Designing a minibinder against YbeY

The target is the bacterial endoribonuclease YbeY: MVVNRQRCVPVAVKPLEGFLRRVQHTLRLPAHDVTICLLGDAAMARLNQAFRGKRGPTDVLSFPANGMRRRRGIRSAEKQRPGLSAEEGRTQRSASGPAAPFAASPSSFTSSPSSPPYLGDIAISLQAARRNARRFTRPLPQELRMLILHGMLHLAGYDHETDHGEMDRIERRLRHRLGLS

The starting design is a 69-residue minibinder: SAERRRRMFRRVLEVIRRAIREGASPEEVRRELRKVMTDEAQVDALVEKVKRNPKLALDILLDFLEAAA

Folding the sequences together gives this model.
Amino acid sequence: MVVNRQRCVPVAVKPLEGFLRRVQHTLRLPAHDVTICLLGDAAMARLNQAFRGKRGPTDVLSFPANGMRRRRGIRSAEKQRPGLSAEEGRTQRSASGPAAPFAASPSSFTSSPSSPPYLGDIAISLQAARRNARRFTRPLPQELRMLILHGMLHLAGYDHETDHGEMDRIERRLRHRLGLS
Amino acid sequence: SAERRRRMFRRVLEVIRRAIREGASPEEVRRELRKVMTDEAQVDALVEKVKRNPKLALDILLDFLEAAA
Repeated sequence: MVVNRQRCVPVAVKPLEGFLRRVQHTLRLPAHDVTICLLGDAAMARLNQAFRGKRGPTDVLSFPANGMRRRRGIRSAEKQRPGLSAEEGRTQRSASGPAAPFAASPSSFTSSPSSPPYLGDIAISLQAARRNARRFTRPLPQELRMLILHGMLHLAGYDHETDHGEMDRIERRLRHRLGLS
Repeated sequence: SAERRRRMFRRVLEVIRRAIREGASPEEVRRELRKVMTDEAQVDALVEKVKRNPKLALDILLDFLEAAA
């Protein structure tokens, strides 16, 4: 689901919910619960300080469900710098990682439909996304979809602090598949 | 102790998230919060927010961060 918690930037929630479902389907995570929280810079700055010890806002933060996987016990470097390196090279993190296996756990043991697995939360600052859209010369709706995709890859277990090429390739390929540039 | 505070916030988010999704009792929430928090007034405030309107874990956490500033 997508929840709008800011009023500084006009946004249409329904198209973003539709896009989230398409990303989940493409990543083979349709049964997982995901929450996207649309914030302003002030709320994002509080989260960035609380969870990463950094001042100021960022564009996107991902909060994976605990106990899932910390691929190497790493607290995921992606949570430390997901949007602040919003340079032109923000297409790193392409990976041949096993996102699909993460969601493909055999349902033969857990056939309870009342308790879908929780993937996690994604926080996005609309104000930061608008700055990114201007800086990189792209429409705000496209920027938001790119941030949703990026955040979803992190929730799906792509942790690529060691190999900038892998996640970048997957993200770029999925952008094309999902109708982004 | 900034690192300890960051670990506290991560644990607090996890406790709230689990309480909302799994329907933990107020006593269970309080017990888990006490493992990482010493301020009983803050523990009580978080337990009350979870009881009253458990819609989104990030909402409860943001309210807590705002009050703790």

Every structure and outcome here is a computational prediction, and none has been confirmed by experiment.

1. Leu65, in the binder's fourth helix, lies against the target's Arg46 and Ala50. Does the L65G design retain less predicted affinity than the starting design? Yes, far less. Gly65 only grazes Ala50, the binder shifts, and its Leu61 leaves target Phe51. Glycine probably costs both hydrophobic contact and helix stability.

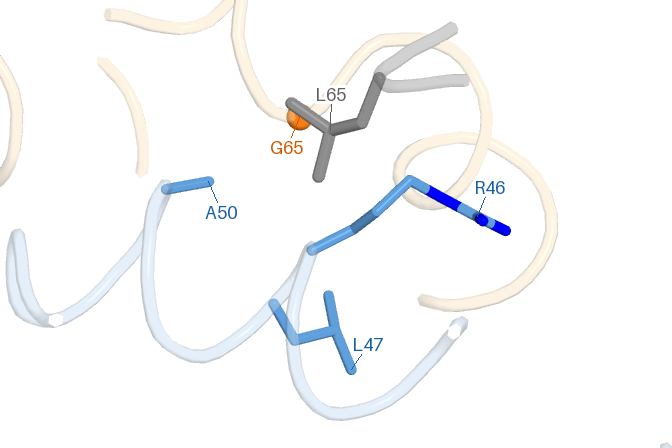
L65G beside target Arg46, Leu47 and Ala50, with the old side chain gray, the new one orange and target residues blue. Here and below, any dashes link polar atoms that lie close in one sampled model; the discussion ignores those that don't recur across predictions.

2. Leu58, in the same helix, rests on target Phe63 and Asp121. Could L58A weaken the modelled interaction? Yes, it likely weakens it greatly. The binder can no longer be placed with confidence, which suggests that a methyl group is too small for the space beside the Phe63 ring.

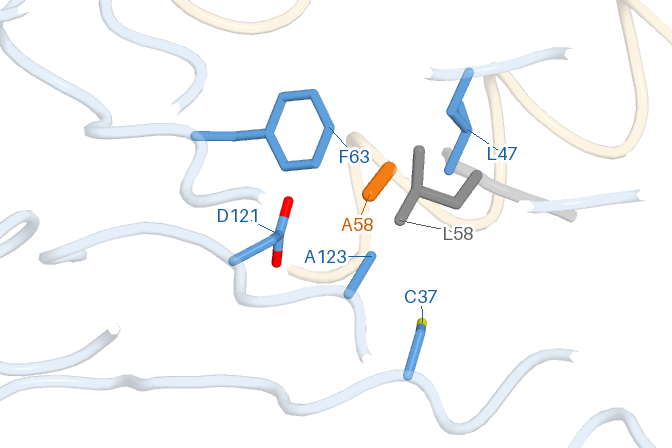
L58A near target Leu47, Phe63 and Asp121.

3. Phe9, in the binder's first helix, covers target Ala50 and Phe51. What is the predicted verdict on F9Q? Detrimental. Gln9 hardly reaches either residue, and the binder moves: its Arg6 leaves target Arg52, while its Arg18 and Glu32 meet target Phe109. A polar amide seems a poor substitute for a ring on this nonpolar patch.

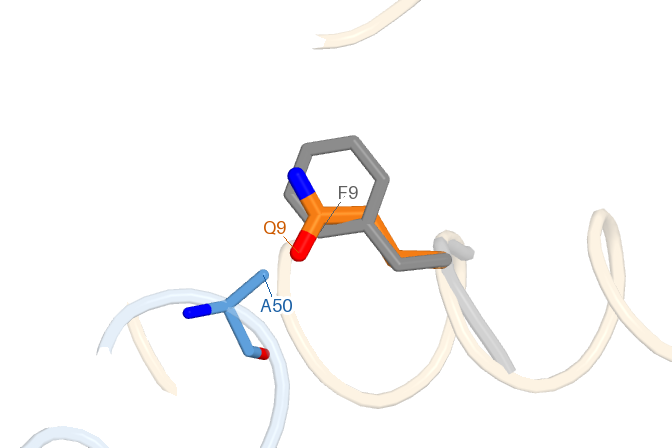
F9Q near target Ala50, with the old binder laid onto the new pose.

4. Glu14, also in the first helix, touches target Asn66. We need a binder at least as good as the current lead, still the starting design, so does E14R clear that bar? No, it is predicted to fall short. Arg14 finds no lasting partner on the target. Reversing the charge in an arginine-rich helix may also be unfavorable.

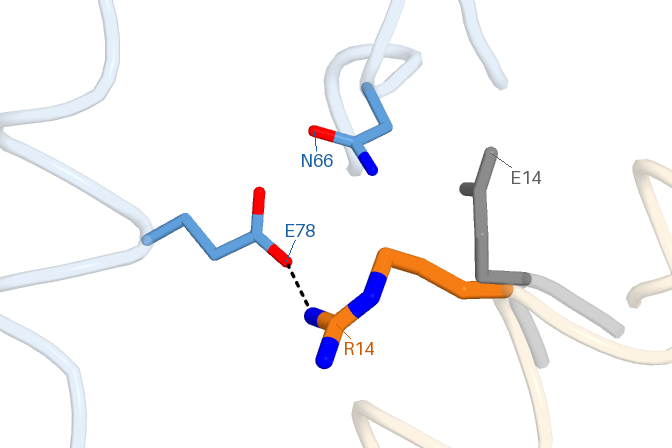
E14R near target Asn66 and Glu78.

5. Leu56 sits in a binder loop, against Val3 on a target strand. Do we keep L56V or toss it? Keep it: predicted binding improves, and this design becomes the current lead. Val56 touches the same Val3, so the contacts do not explain the gain, though leucine's extra length appears unnecessary.

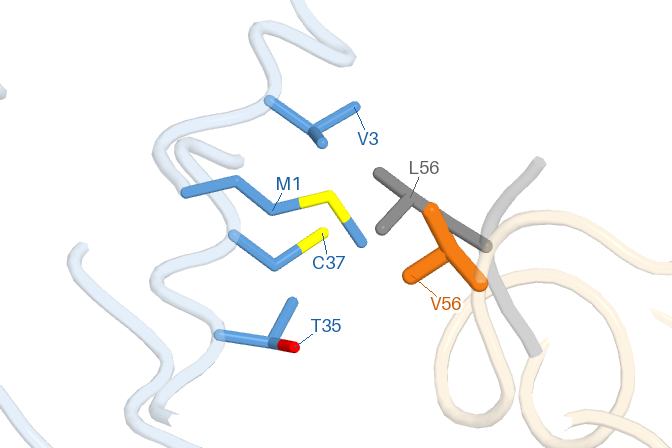
L56V near target Val3, Thr35 and Cys37.

6. Arg17, in the binder's first helix, hydrogen-bonds to the backbone of target Phe63 and Pro64, leans on Phe63 and Tyr118, and forms a salt bridge with Asp121. Can we tell whether R17K damages the interface? Yes, binding likely suffers badly. Lys17 keeps the Phe63 bond and the Tyr118 contact but loses the Pro64 bond and the salt bridge, while binder Leu58 picks up target Leu47. Positive charge alone seems insufficient, since arginine's broad guanidinium group can reach partners that lysine's amine cannot.

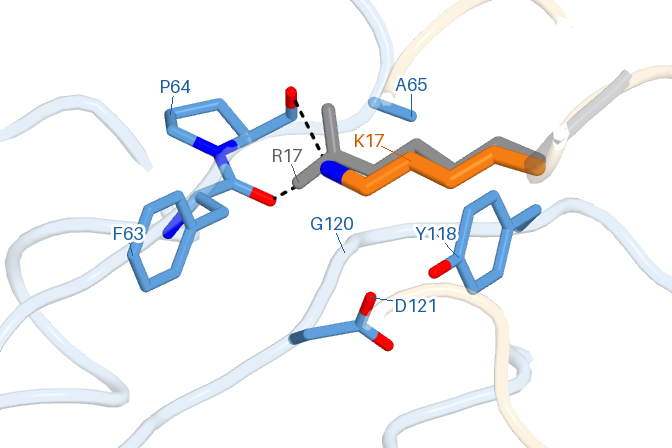
R17K near target Phe63, Pro64, Tyr118 and Asp121, with the old binder laid onto the new pose.

7. Binder Leu58 still rests on target Phe63 and Asp121 now that Val56 is in place. Does the L58A design retain less predicted affinity than the current lead? Yes, much less. Again no reliable binding arrangement emerges, so the apparent need for bulk here persists despite the nearby mutation.

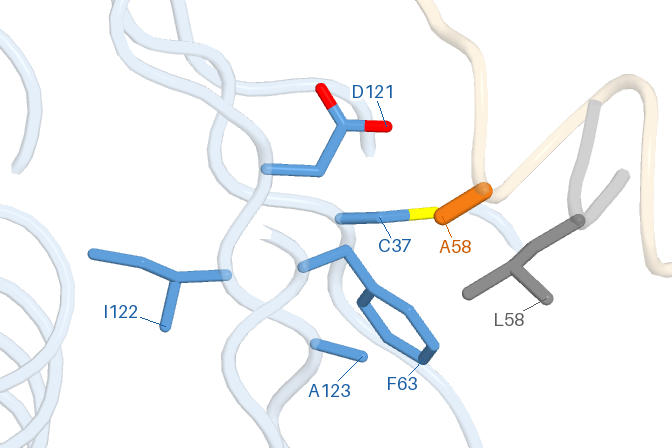
L58A in the Val56 design, near target Cys37, Phe63 and Asp121.

8. Leu61, in the binder's fourth helix, presses on target Phe51. Could L61K weaken the modelled interaction? Yes, and severely. The binder's position becomes uncertain, so no new contacts can be trusted. Lysine probably forces a charge into a hydrophobic cluster, where it would have to give up its surrounding water.

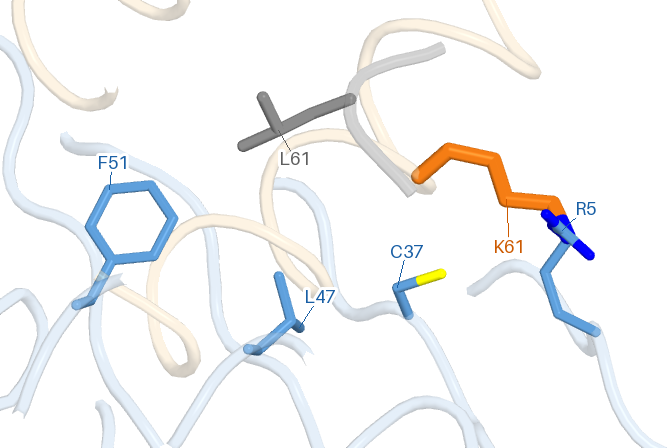
L61K near target Leu47 and Phe51, with the variant laid onto the earlier design's pose.

9. In the current lead, binder Phe9 again covers target Ala50 and Phe51. What is the predicted verdict on F9Q this time? Strongly detrimental. Gln9 merely brushes the pair, and binder Arg6 again loses target Arg52. Both tests suggest that this patch needs a large nonpolar partner.

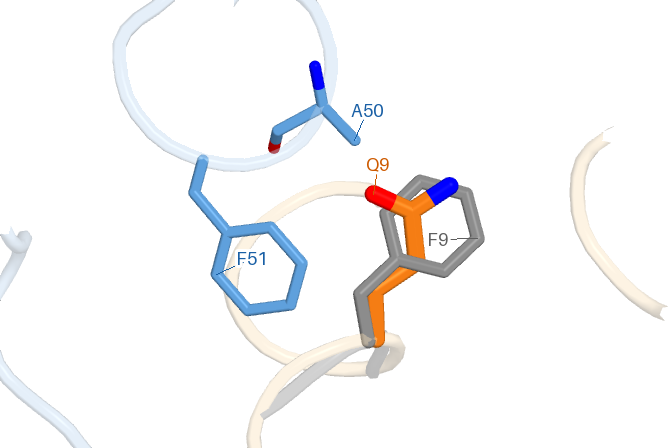
F9Q near target Ala50 and Phe51, with the old binder laid onto the new pose.

10. Val56, in the binder's loop, touches target Val3. Does V56N clear the bar set by the current lead? Yes, it is predicted to surpass it, and it becomes the current lead. Asn56 lies against target Thr35 instead, while binder Glu66 loses a salt bridge with target Arg46. A polar side chain may suit this loop near a threonine, but no new hydrogen bond appears, and the reason for the gain remains unclear.

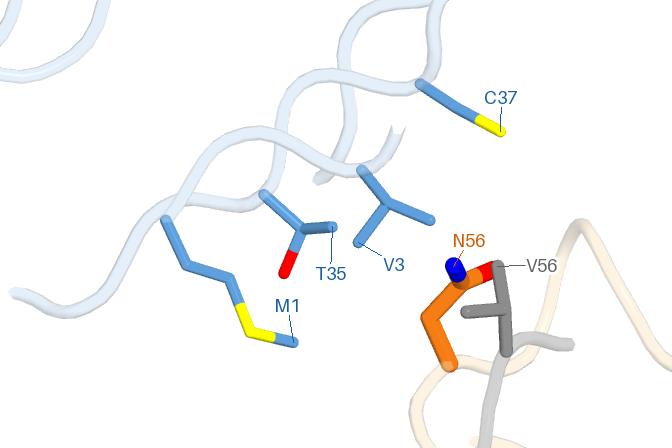
V56N near target Val3, Thr35 and Cys37.

11. Arg21, in the binder's first helix, forms a salt bridge with target Asp33, hydrogen-bonds to the backbone of Pro116 and rests on Tyr118. Do we keep R21H or toss it? Either would do, as predicted binding is about the same, and the current lead stays. His21 gives up Asp33 and Pro116, keeps Tyr118 and bonds through its own backbone to target Ser115. Binder Arg6 trades target Arg52 for Ala50, binder Arg10 bonds to the backbone of target Phe51, and binder Arg17 adds contact with target Phe63. These gains may offset the losses.

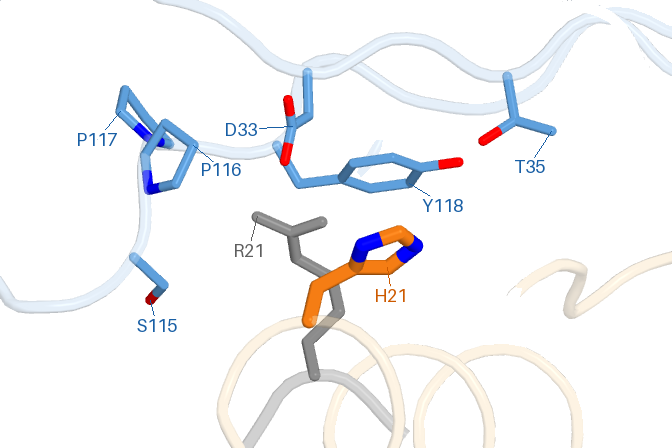
R21H near target Asp33, Ser115, Pro116 and Tyr118.

12. Binder Arg17 still engages target Phe63, Pro64, Tyr118 and Asp121. Does R17S damage the interface? Yes, binding is expected to suffer heavily. Ser17 touches only Tyr118. Binder Leu58 gains target Leu47, but binder Arg21 and Asp59 lose their hydrogen bonds to target Pro116 and Arg5, respectively. Serine is presumably too short to reach arginine's polar partners.

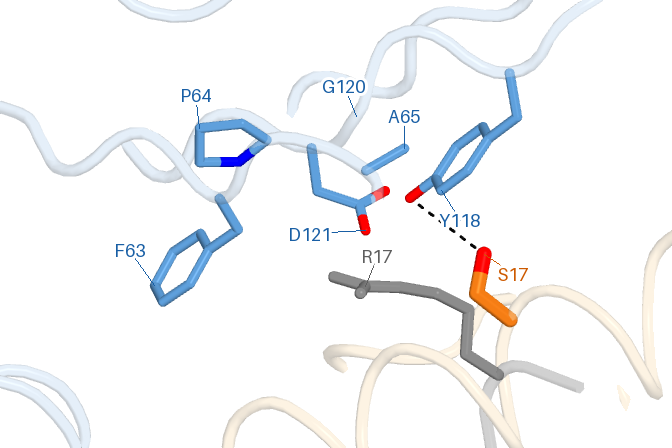
R17S near target Phe63, Pro64, Tyr118 and Asp121.

13. In the current lead, binder Glu14 just skims target Ala65. Does the E14M design retain less predicted affinity? Yes, it retains less. Met14 makes no consistent target contact, although binder Arg17 gains contact with target Phe63. The contacts explain little, but both replacements at position 14 remove a negative charge that may stabilize this arginine-rich helix.

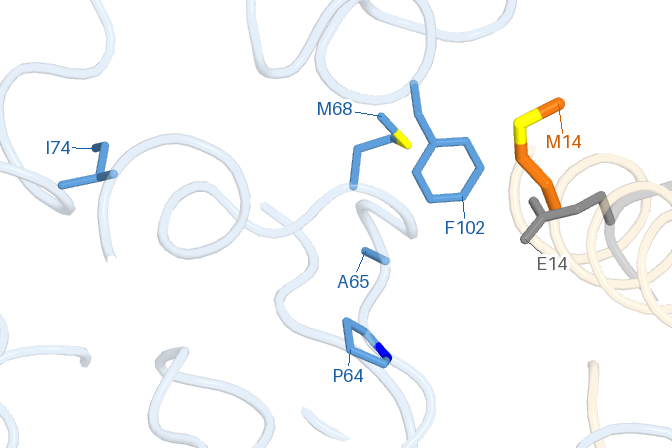
E14M near target Pro64, Ala65 and Met68.

14. Leu62, in the binder's fourth helix, nestles among target Arg5, Leu39, Ala43 and Leu47. Could L62M weaken the modelled interaction? Yes, it likely does. Met62 keeps the other contacts but misses Ala43. Both side chains are hydrophobic, so leucine's branched shape probably fits better than a flexible, unbranched chain.

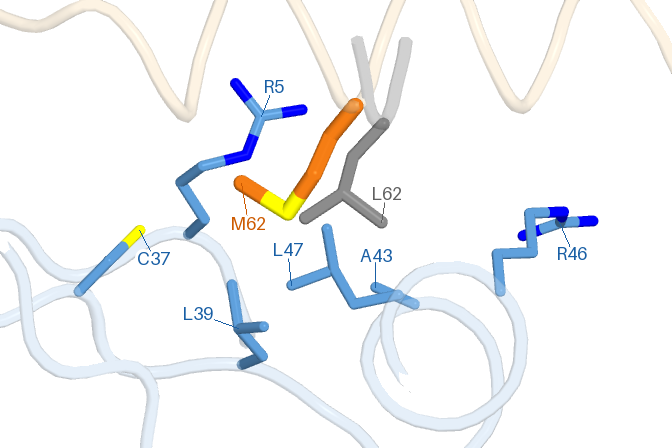
L62M among target Arg5, Leu39, Ala43 and Leu47.

15. Binder Arg17 links the backbone of target Phe63 and Pro64 with Asp121, alongside Tyr118. What is the predicted verdict on R17M? Highly detrimental. Met17 touches target Phe63, Pro64, Ala65, Tyr118 and Gly120 but makes no polar bonds. The binder shifts, bringing its Ile20 onto target Tyr118 and pulling its Arg6 and Phe9 off target Phe51. Nonpolar contact apparently cannot replace the hydrogen bonds and salt bridge.

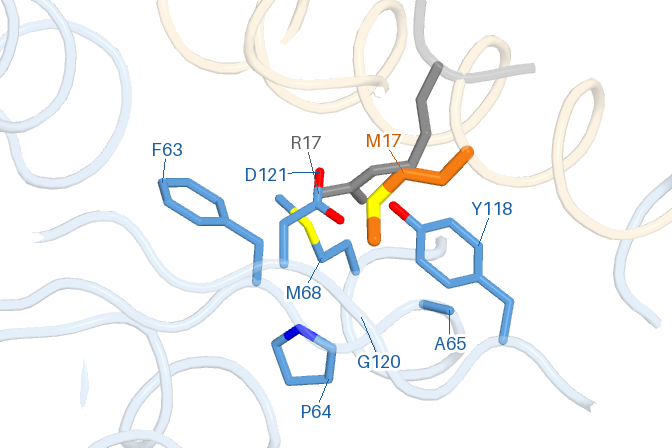
R17M near target Phe63, Pro64, Ala65, Tyr118 and Asp121.

16. The R17Y design puts a phenol ring where binder Arg17 meets target Phe63, Pro64, Tyr118 and Asp121. Does it clear the bar of the current lead? No, it is predicted to fall short, though by less than the other mutations here. Tyr17 hydrogen-bonds to the backbone of Phe63 and to both the backbone and side chain of Asp121, and it touches target Ala65, Tyr118 and Gly120. The binder shifts, and its Arg21 loses the bond to target Pro116. Bonding to Asp121 may soften the loss, but the salt bridge and the Pro64 bond are still missing.

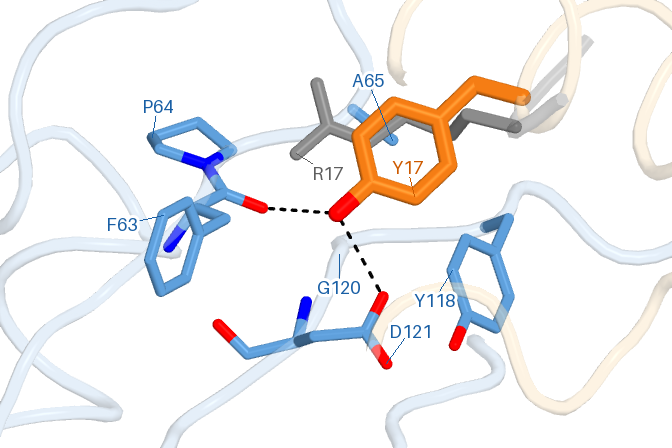
R17Y near target Phe63, Pro64, Tyr118 and Asp121, with the old binder laid onto the new pose.

17. Arg11, in the binder's first helix, has no regular contact with the target. Do we keep R11M or toss it? Either, since predicted binding is essentially unaffected, and the current lead stays. Met11 also stays clear of the target, while binder Arg17 adds contact with target Phe63. The position probably lies outside the interface.

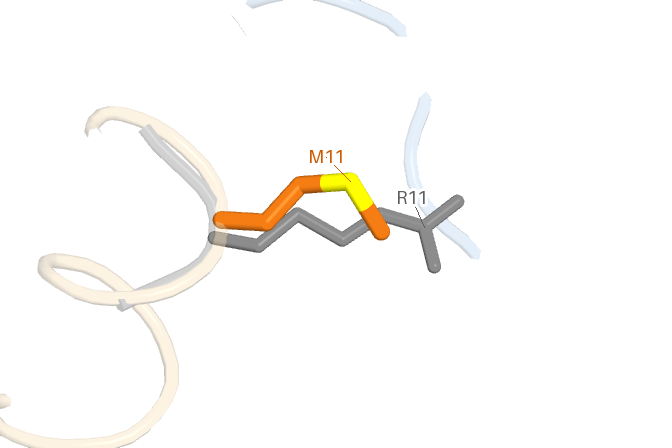
R11M, with the old binder laid onto the new pose and no target residue close enough to draw.

18. Val15, in the same helix, also lacks a stable target contact. Can we tell whether V15W damages the interface? Yes, binding likely suffers greatly. Trp15 finds no steady partner either, and binder Arg17 gains contact with target Phe63, so the contacts do not explain the drop. The bulky indole may disturb the binder's own fold.

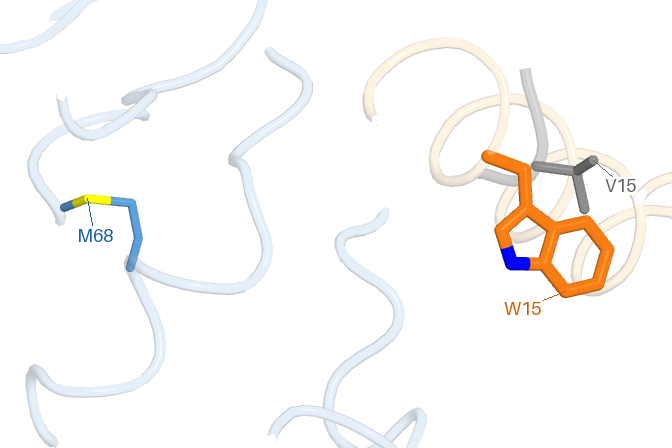
V15W near target Met68.

The best design overall comes from L56V followed by V56N, and so differs from the start only by L56N: SAERRRRMFRRVLEVIRRAIREGASPEEVRRELRKVMTDEAQVDALVEKVKRNPKNALDILLDFLEAAA

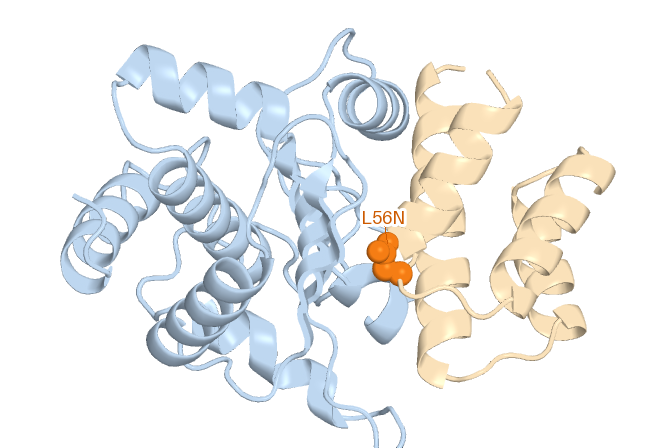
The final complex, with the target pale blue, the binder pale orange and the changed side chain, Asn56, as orange spheres.

This design has a confidently modelled interface and is predicted to bind far better than the start. What, then, does YbeY want from a binder? The predictions favor large hydrophobic side chains on the surface formed by target Leu39, Ala43, Leu47, Ala50, Phe51 and Phe63. The binder supplies Phe9, Leu58, Leu61, Leu62 and Leu65, along with the untested Leu13. They also favor arginine at binder position 17, bonding to the backbone of target Phe63 and Pro64 and pairing with Asp121. Binder Asp59, Asp63 and Glu66 form salt bridges with target Arg5, though no mutation tests their worth.

At binder position 56, the predictions prefer asparagine to valine and valine to leucine, while position 21 tolerates histidine and position 11 methionine. They argue against shrinking the hydrophobic side chains or making them polar, and against replacing Arg17. They also disfavor replacing binder Glu14 or putting tryptophan at position 15, even though neither position makes much contact with the target.